Biochemist: What surface of the target does this nanobody cover?

Structural biologist: A mostly helical patch of an Imm51 family immunity protein from Chitinophaga, where acidic side chains flank hydrophobic ones. The structures and effects here come from a model, so they are plausible but unverified predictions.

Biochemist: The target sequence is MTQSHQQVGETFPFTLYDDGGAPGLIAALESDALFPRYYNFFEEMGYEGNGPCWEGHISQILMELDANLLSRIQFDAEAGSLLAFFQSEEDRSQFLRIICPVFNDFEELRDWVSVADRDAMDD

The starting nanobody, numbered sequentially rather than by an antibody scheme, is QVQLQESGGGLVQAGGSLRLSCVASGRIPSSNIMVWFRQAPGKERKFVAAILPGIATYAESVKGRFTISRDNAKNTVHLQMNSLKPEDTAVYYCHSYYIVRNAEYWGKGTQVTVSS

The two are predicted to dock like this:
Amino acid sequence: MTQSHQQVGETFPFTLYDDGGAPGLIAALESDALFPRYYNFFEEMGYEGNGPCWEGHISQILMELDANLLSRIQFDAEAGSLLAFFQSEEDRSQFLRIICPVFNDFEELRDWVSVADRDAMDD
Amino acid sequence: QVQLQESGGGLVQAGGSLRLSCVASGRIPSSNIMVWFRQAPGKERKFVAAILPGIATYAESVKGRFTISRDNAKNTVHLQMNSLKPEDTAVYYCHSYYIVRNAEYWGKGTQVTVSS
């Protein structure tokens, strides 16, 4: 019997990160895969495109679509990376289901970034 | 502008099944909320089911019998309706809500009639 291999599957722009047994993921923002794709996009929108920038925008998307999930994520944002840790595999999978399609669709991502509360992100 | 077109309605005997489809004229962003409503003759339009990433919710009266699903590649939402009852007779409407732009669209509806 085939189990649902509904991968959350394409994890881009994130790489799965299971250090210490806690489910996690990382976006290596200065990598060859991410930097040319996202840095100019965020810079054109007036953002630095760093870890805090990614965390802020992701948090505002989750606030609208699954605020309970947002409350269970631990972010670790640095200038060149964003790490996130989850309480369960299911929480990580749900994060990927929400965020990856948005980040892989620049028209949709622009919609979300355009309505973001800039003051909330600089806290 | 997105236009929504429902299909798959018809006449079916109680206990039977139907599968409704809702096709959008353009791409539906992944963060859209897609909803089925229904309206019986002389009654208010009522919520049936909604789908967003990883989350499906249902009216109590249809839980366990109806399943909502979404195929983003085909810009399509489905409602699988099993164990149909005469009380499910209604016009079924597809509704799309894109929260980031506060934009919503309605289909024209498809008739479902369940005979005893």

Each mutant is compared with the parent sequence, the best so far. Take P29Y, S31W and R101N. In the binder's CDR1, Pro29 rests on target Glu108, while Ser31 hydrogen-bonds to target Glu108 and Trp112. CDR3's Arg101 pairs with target Asp111. Do they hurt or help?

Structural biologist: They hurt predicted binding badly, leaving no reliable pose. Tryptophan may crowd the serine's site, and asparagine cannot make a salt bridge.

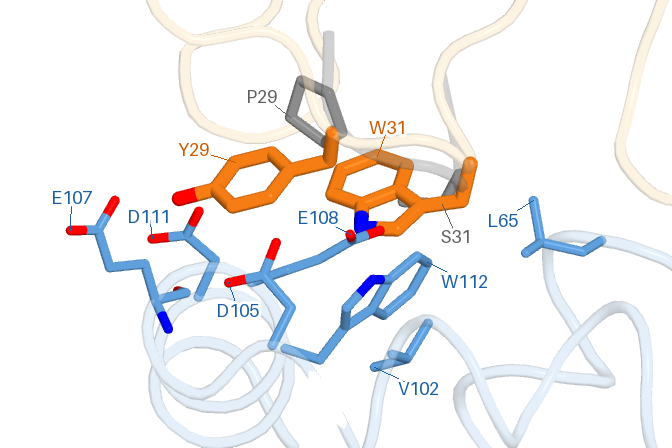
S31W and P29Y overlaid on the parent pose near target Glu108 and Trp112, with old side chains gray, new ones orange and target residues blue. The close-ups each come from a single predicted structure, whose polar contacts are dashed; the text follows the consensus of the predictions, so the two can differ.

Biochemist: What do S31T and G54D do to complex formation? Binder Ser31 also touches target Leu65, and CDR2's Gly54 grazes target Gln94 and Arg97.

Structural biologist: It is predicted to be disfavoured. Threonine keeps serine's contacts, but aspartate only brushes Arg97, and binder Pro53 loses its backbone hydrogen bond to Gln94. Replacing flexible glycine may strain the loop.

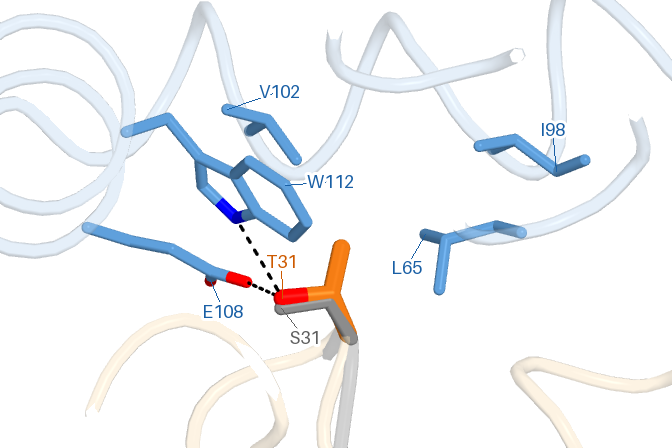
S31T beside target Leu65, Glu108 and Trp112.

Biochemist: Does a mutant with S31N, L52F and P53R gain binding? Besides replacing Ser31, it changes binder Leu52, which skims target Leu65, and Pro53, which lies against target Arg97 and Ile98.

Structural biologist: No, a large loss is predicted, with no dependable pose. Arginine beside the target's Arg97 could be repelled, though any of the three might be responsible.

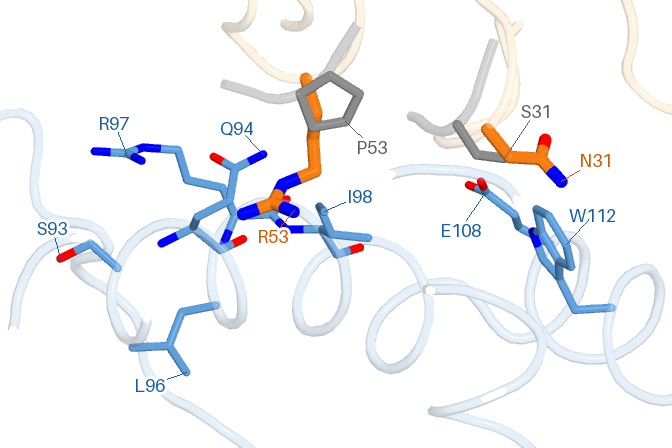
S31N and P53R on the parent pose, near target Arg97, Ile98 and Glu108.

Biochemist: Would I99R with V100P be a step backward? In CDR3, Ile99 contacts target Glu64 and Trp112, and Val100 contacts target Asp111, Trp112 and Val115.

Structural biologist: No, a predicted step forward, and both enter the parent sequence. Arginine keeps the packing and adds a salt bridge to Glu64, probably suiting this acidic edge. Proline gives up Val115 but may stiffen the loop. Their contributions can't be separated.

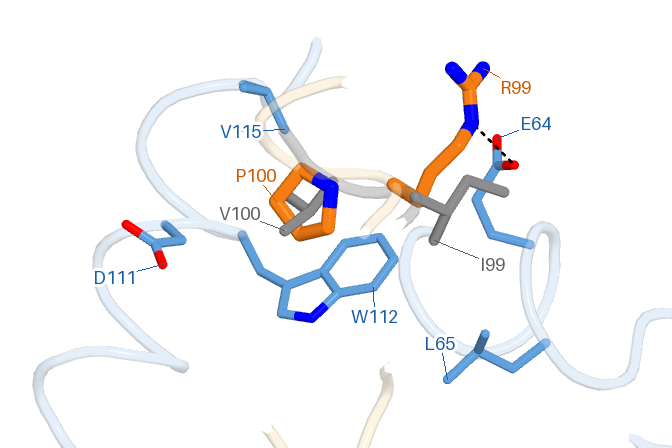
I99R and V100P with target Glu64, Asp111 and Trp112.

Biochemist: Are R27L, L52I and Y98A neutral together? CDR1's Arg27 pairs with target Asp105, binder Leu52 now packs against target Leu65, and CDR3's Tyr98 touches target Glu108 and hydrogen-bonds to Asp111.

Structural biologist: No, they're predicted to be very detrimental, and the pose becomes uncertain. Losing both a charge and a hydroxyl plausibly weakens the hold on those carboxylates.

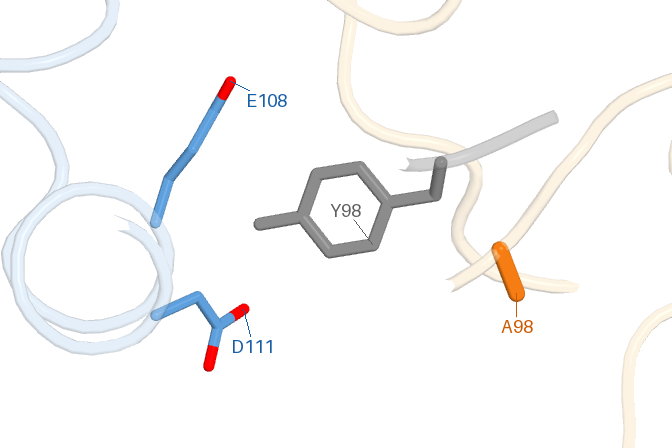
Y98A on the parent pose, by target Glu108 and Asp111.

Biochemist: Do R27I, L52F and R101L help or hurt? The binder's arginines pair with target Asp105 and Asp111, and its leucine meets target Leu65.

Structural biologist: They hurt severely in the model, which finds no convincing pose. Hydrophobic replacements can make neither salt bridge, a likely cause.

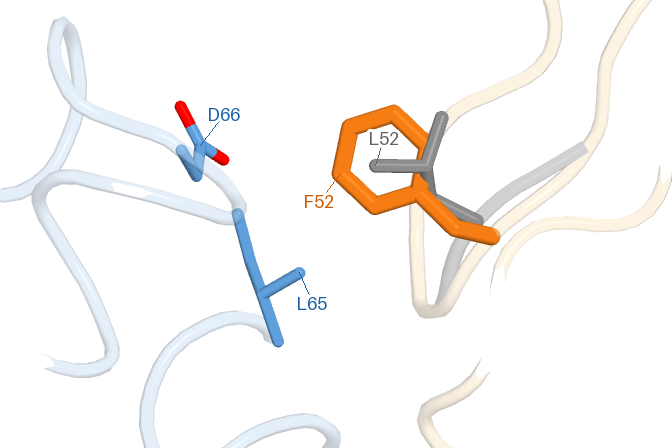
L52F on the parent pose, near target Leu65 and Asp66.

Biochemist: How does complex formation fare with P29D, L52I and I55F? Binder Pro29, Leu52 and Ile55 lie against target Glu108, Leu65 and Asp66, respectively.

Structural biologist: It is predicted to be strongly disfavoured, with no trustworthy pose. Aspartate near Glu108 may be repelled, and losing proline could loosen CDR1.

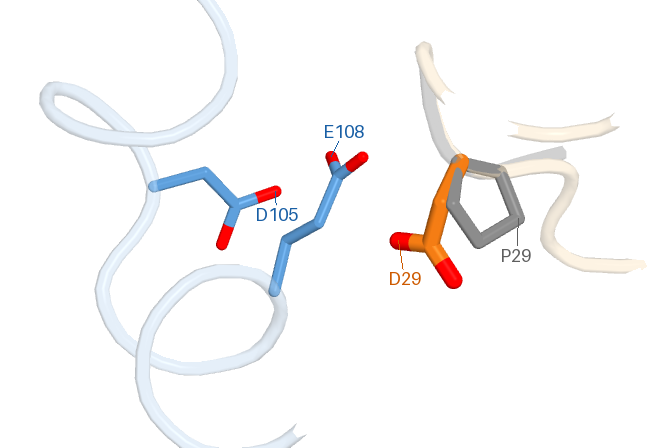
P29D near target Asp105 and Glu108.

Biochemist: Is the S31R, Y98N, P100Y mutant a gain? Binder Ser31 bonds to target Glu108 and Trp112, Tyr98 bonds to target Asp111, and Pro100 sits against Asp111 and Trp112.

Structural biologist: No, predicted binding falls sharply and the placement is unresolved. Even on an acidic surface, arginine may be too long for the serine's niche.

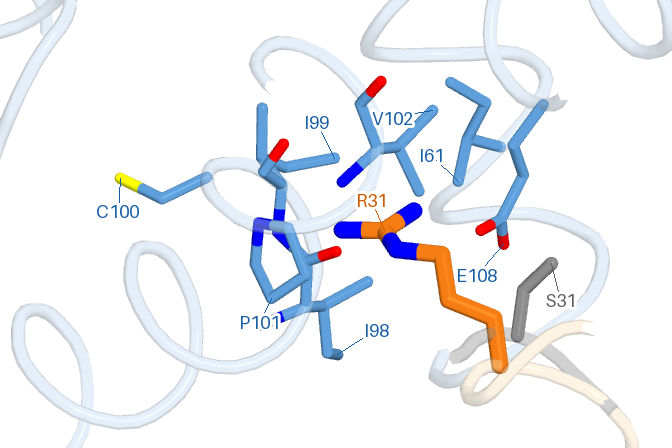
S31R on the parent pose, among target Ile98, Val102 and Glu108.

Biochemist: Would P29I with Y98L set the binder back? Both original residues touch target Glu108, and the tyrosine bonds to target Asp111.

Structural biologist: Yes, predicted binding worsens greatly, without a credible pose. Hydrophobic bulk apparently cannot replace proline's constraint, tyrosine's hydroxyl, or both.

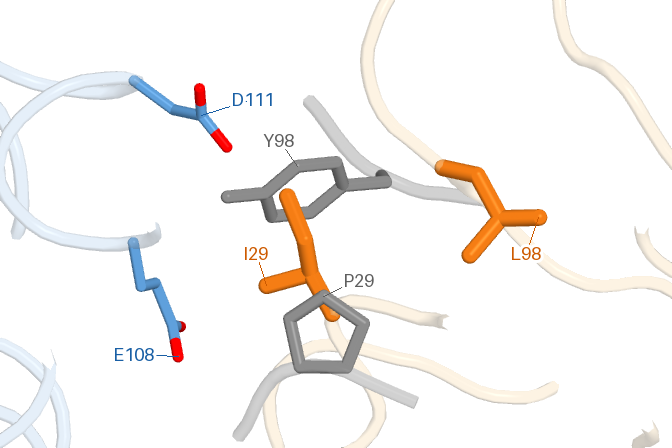
Y98L and P29I on the parent pose, by target Glu108 and Asp111.

Biochemist: Is combining P29F, Y98F and P100L neutral? That replaces the same two residues, plus the binder proline against target Asp111 and Trp112.

Structural biologist: No, it's predicted to be highly detrimental, and no pose is secure. Phenylalanine lacks the hydroxyl for Asp111, but two prolines go too, so the cause is ambiguous.

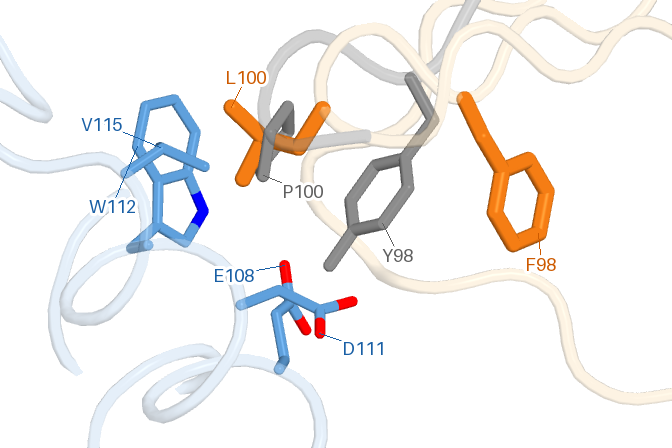
P100L and Y98F near target Glu108, Asp111 and Trp112.

Biochemist: Do I55E and R99G hurt or help? Binder Ile55 leans on target Asp66, while Arg99 pairs with target Glu64 and touches Trp112.

Structural biologist: They hurt predicted binding. Glutamate puts a like charge near Asp66, and glycine hardly reaches Glu64. Repulsion and the missing salt bridge probably both matter.

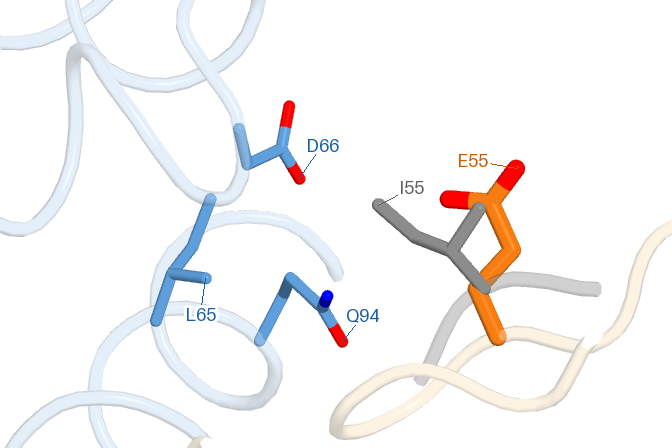
I55E near target Leu65, Asp66 and Gln94.

Biochemist: What happens to complex formation with P53V, N102D and A103E? Binder Pro53 touches target Ile98 and bonds through its backbone to Gln94. The two CDR3 residues make no lasting contact.

Structural biologist: It is predicted to be favoured, and all three join the parent sequence. Valine keeps those contacts and adds target Leu65, which binder Ser31 also regains, although binder Ile55 leaves Asp66. Better hydrophobic packing is a reasonable guess. The new acids stay off the target, so contacts don't explain any part they play.

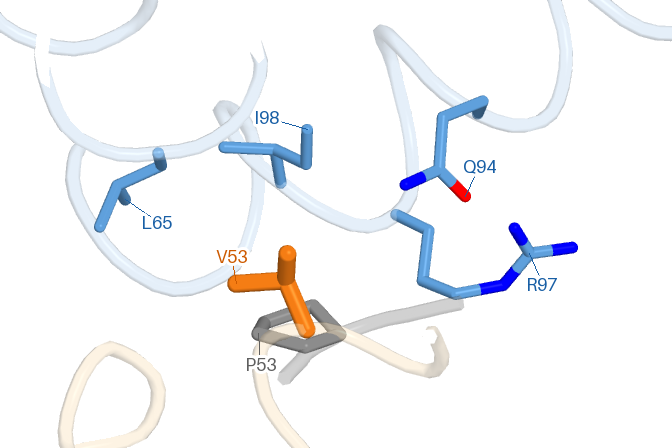
P53V with target Leu65, Gln94 and Ile98.

Biochemist: Do R27Y, L52M and R99P gain binding? Binder Arg27 now pairs with target Asp105 and Glu107, Leu52 touches target Leu65, and Arg99 pairs with target Glu64.

Structural biologist: No, they're predicted to lose binding. Tyrosine only hydrogen-bonds to Asp105, and proline retains only target Trp112. Methionine adds target Ile98, but binder Val53 shifts from Leu65 and Ile98 to target Arg97. The lost salt bridges probably count.

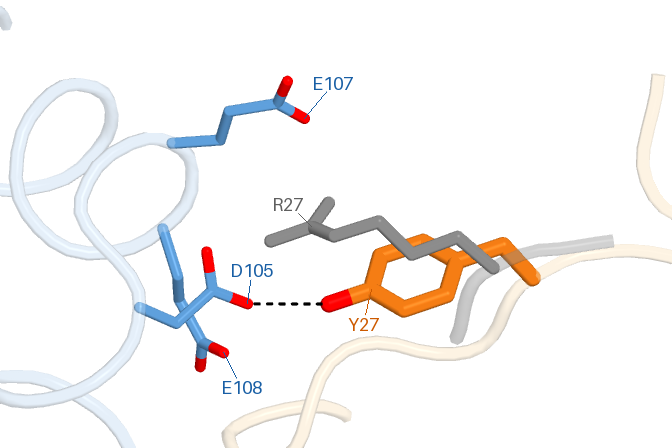
R27Y beside target Asp105, Glu107 and Glu108.

Biochemist: Are S30Y, R99V and P100D a step backward? CDR1's Ser30 touches target Pro101 and bonds to Glu108. Binder Arg99 and Pro100 cover target Glu64, Asp111 and Trp112.

Structural biologist: Yes, a long way back in the prediction, with no settled pose. CDR3 trades a positive charge for a negative one amid acids, and tyrosine may not fit serine's place.

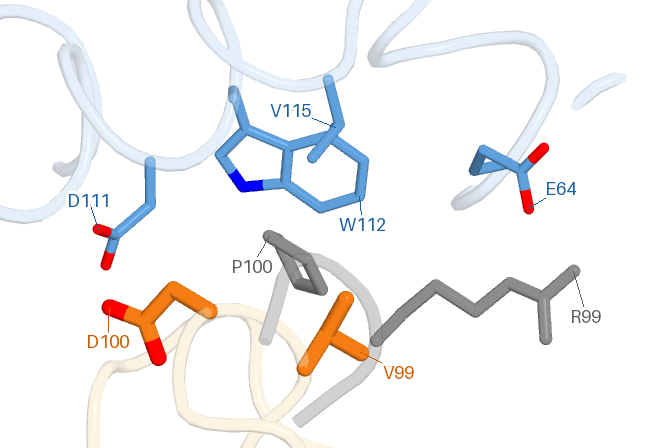
R99V and P100D on the parent pose, near target Glu64, Asp111 and Trp112.

Biochemist: Are R27K, V53L and R101K neutral? The binder's arginines pair with target Asp105, Glu107 and Asp111, and its valine contacts target Leu65, Gln94 and Ile98.

Structural biologist: No, they're predicted to be very detrimental. The lysines keep Asp105 and Asp111 but miss Glu107. Leucine holds only Ile98, and binder Ser31 and Leu52 also lose Leu65. Preserving charge seems insufficient when shape changes.

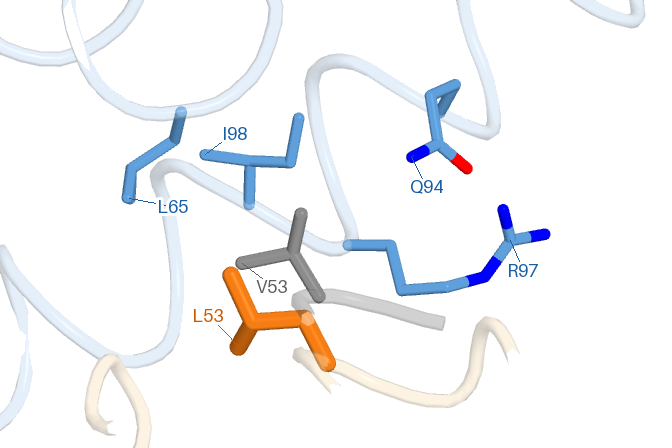
V53L near target Leu65, Gln94 and Ile98.

Biochemist: Do R27H, L52R and P100Y help or hurt? Binder Arg27 pairs with target Asp105 and Glu107, Leu52 meets target Leu65, and Pro100 meets target Asp111 and Trp112.

Structural biologist: They hurt predicted binding greatly. The new arginine and tyrosine both bond to target Glu64, but histidine keeps just a hydrogen bond to Asp105, and binder Ser31 loses Trp112. The new bonds may come at the expense of the central fit.

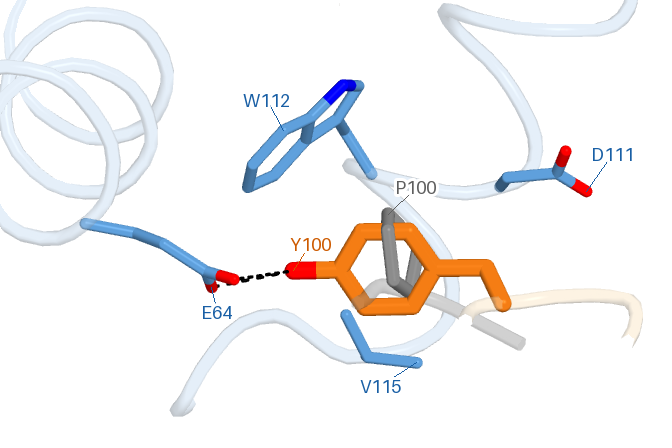
P100Y with target Glu64, Asp111 and Trp112.

Biochemist: And complex formation with R27A, S31E and Y98M? The original binder residues bond to target Asp105 and Glu107, to Glu108 and Trp112, and to Asp111, respectively.

Structural biologist: It is predicted to be heavily disfavoured, with no reliable pose. Two polar anchors disappear, and glutamate would probably repel Glu108.

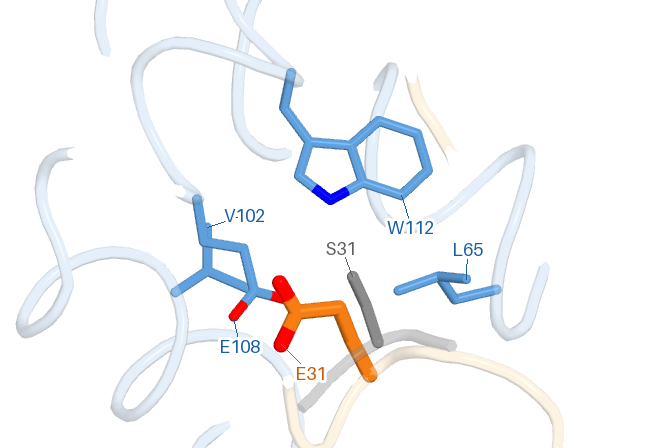
S31E on the parent pose, near target Leu65, Glu108 and Trp112.

Biochemist: Which design comes out best?

Structural biologist: The one carrying P53V, I99R, V100P, N102D and A103E. It has a confidently modelled interface and is predicted to bind better than the start. Its sequence is QVQLQESGGGLVQAGGSLRLSCVASGRIPSSNIMVWFRQAPGKERKFVAAILVGIATYAESVKGRFTISRDNAKNTVHLQMNSLKPEDTAVYYCHSYYRPRDEEYWGKGTQVTVSS

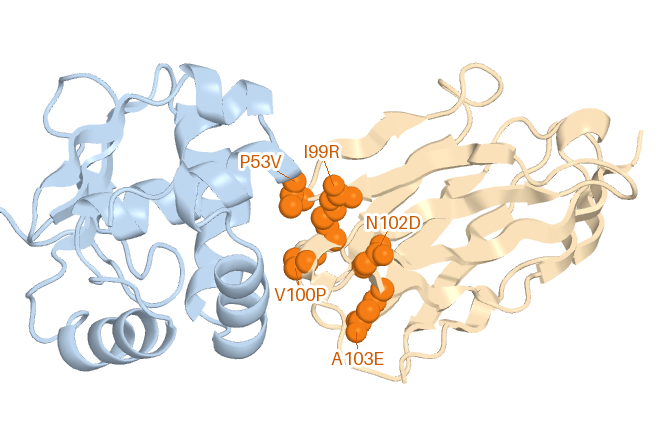
The final complex, with the target pale blue, the binder pale orange and substituted side chains as orange spheres.

Biochemist: So what does this target want?

Structural biologist: The predictions favour binder arginines at 27, 99 and 101, facing target Asp105 and Glu107, Glu64, and Asp111, respectively. They favour small hydroxyl side chains at 30 and 31 for target Glu108, with Ser31 also bonding to Trp112, and tyrosine at 98 for Asp111. Binder Leu52 and Val53 cover the hydrophobic patch of target Leu65 and Ile98, and prolines at 29 and 100 pack compactly against Glu108 and Trp112. They discourage bulk at the serines, acids facing the target's carboxylates, and removing the arginines or tyrosine. Since substitutions always came in groups, each single-position preference remains an inference.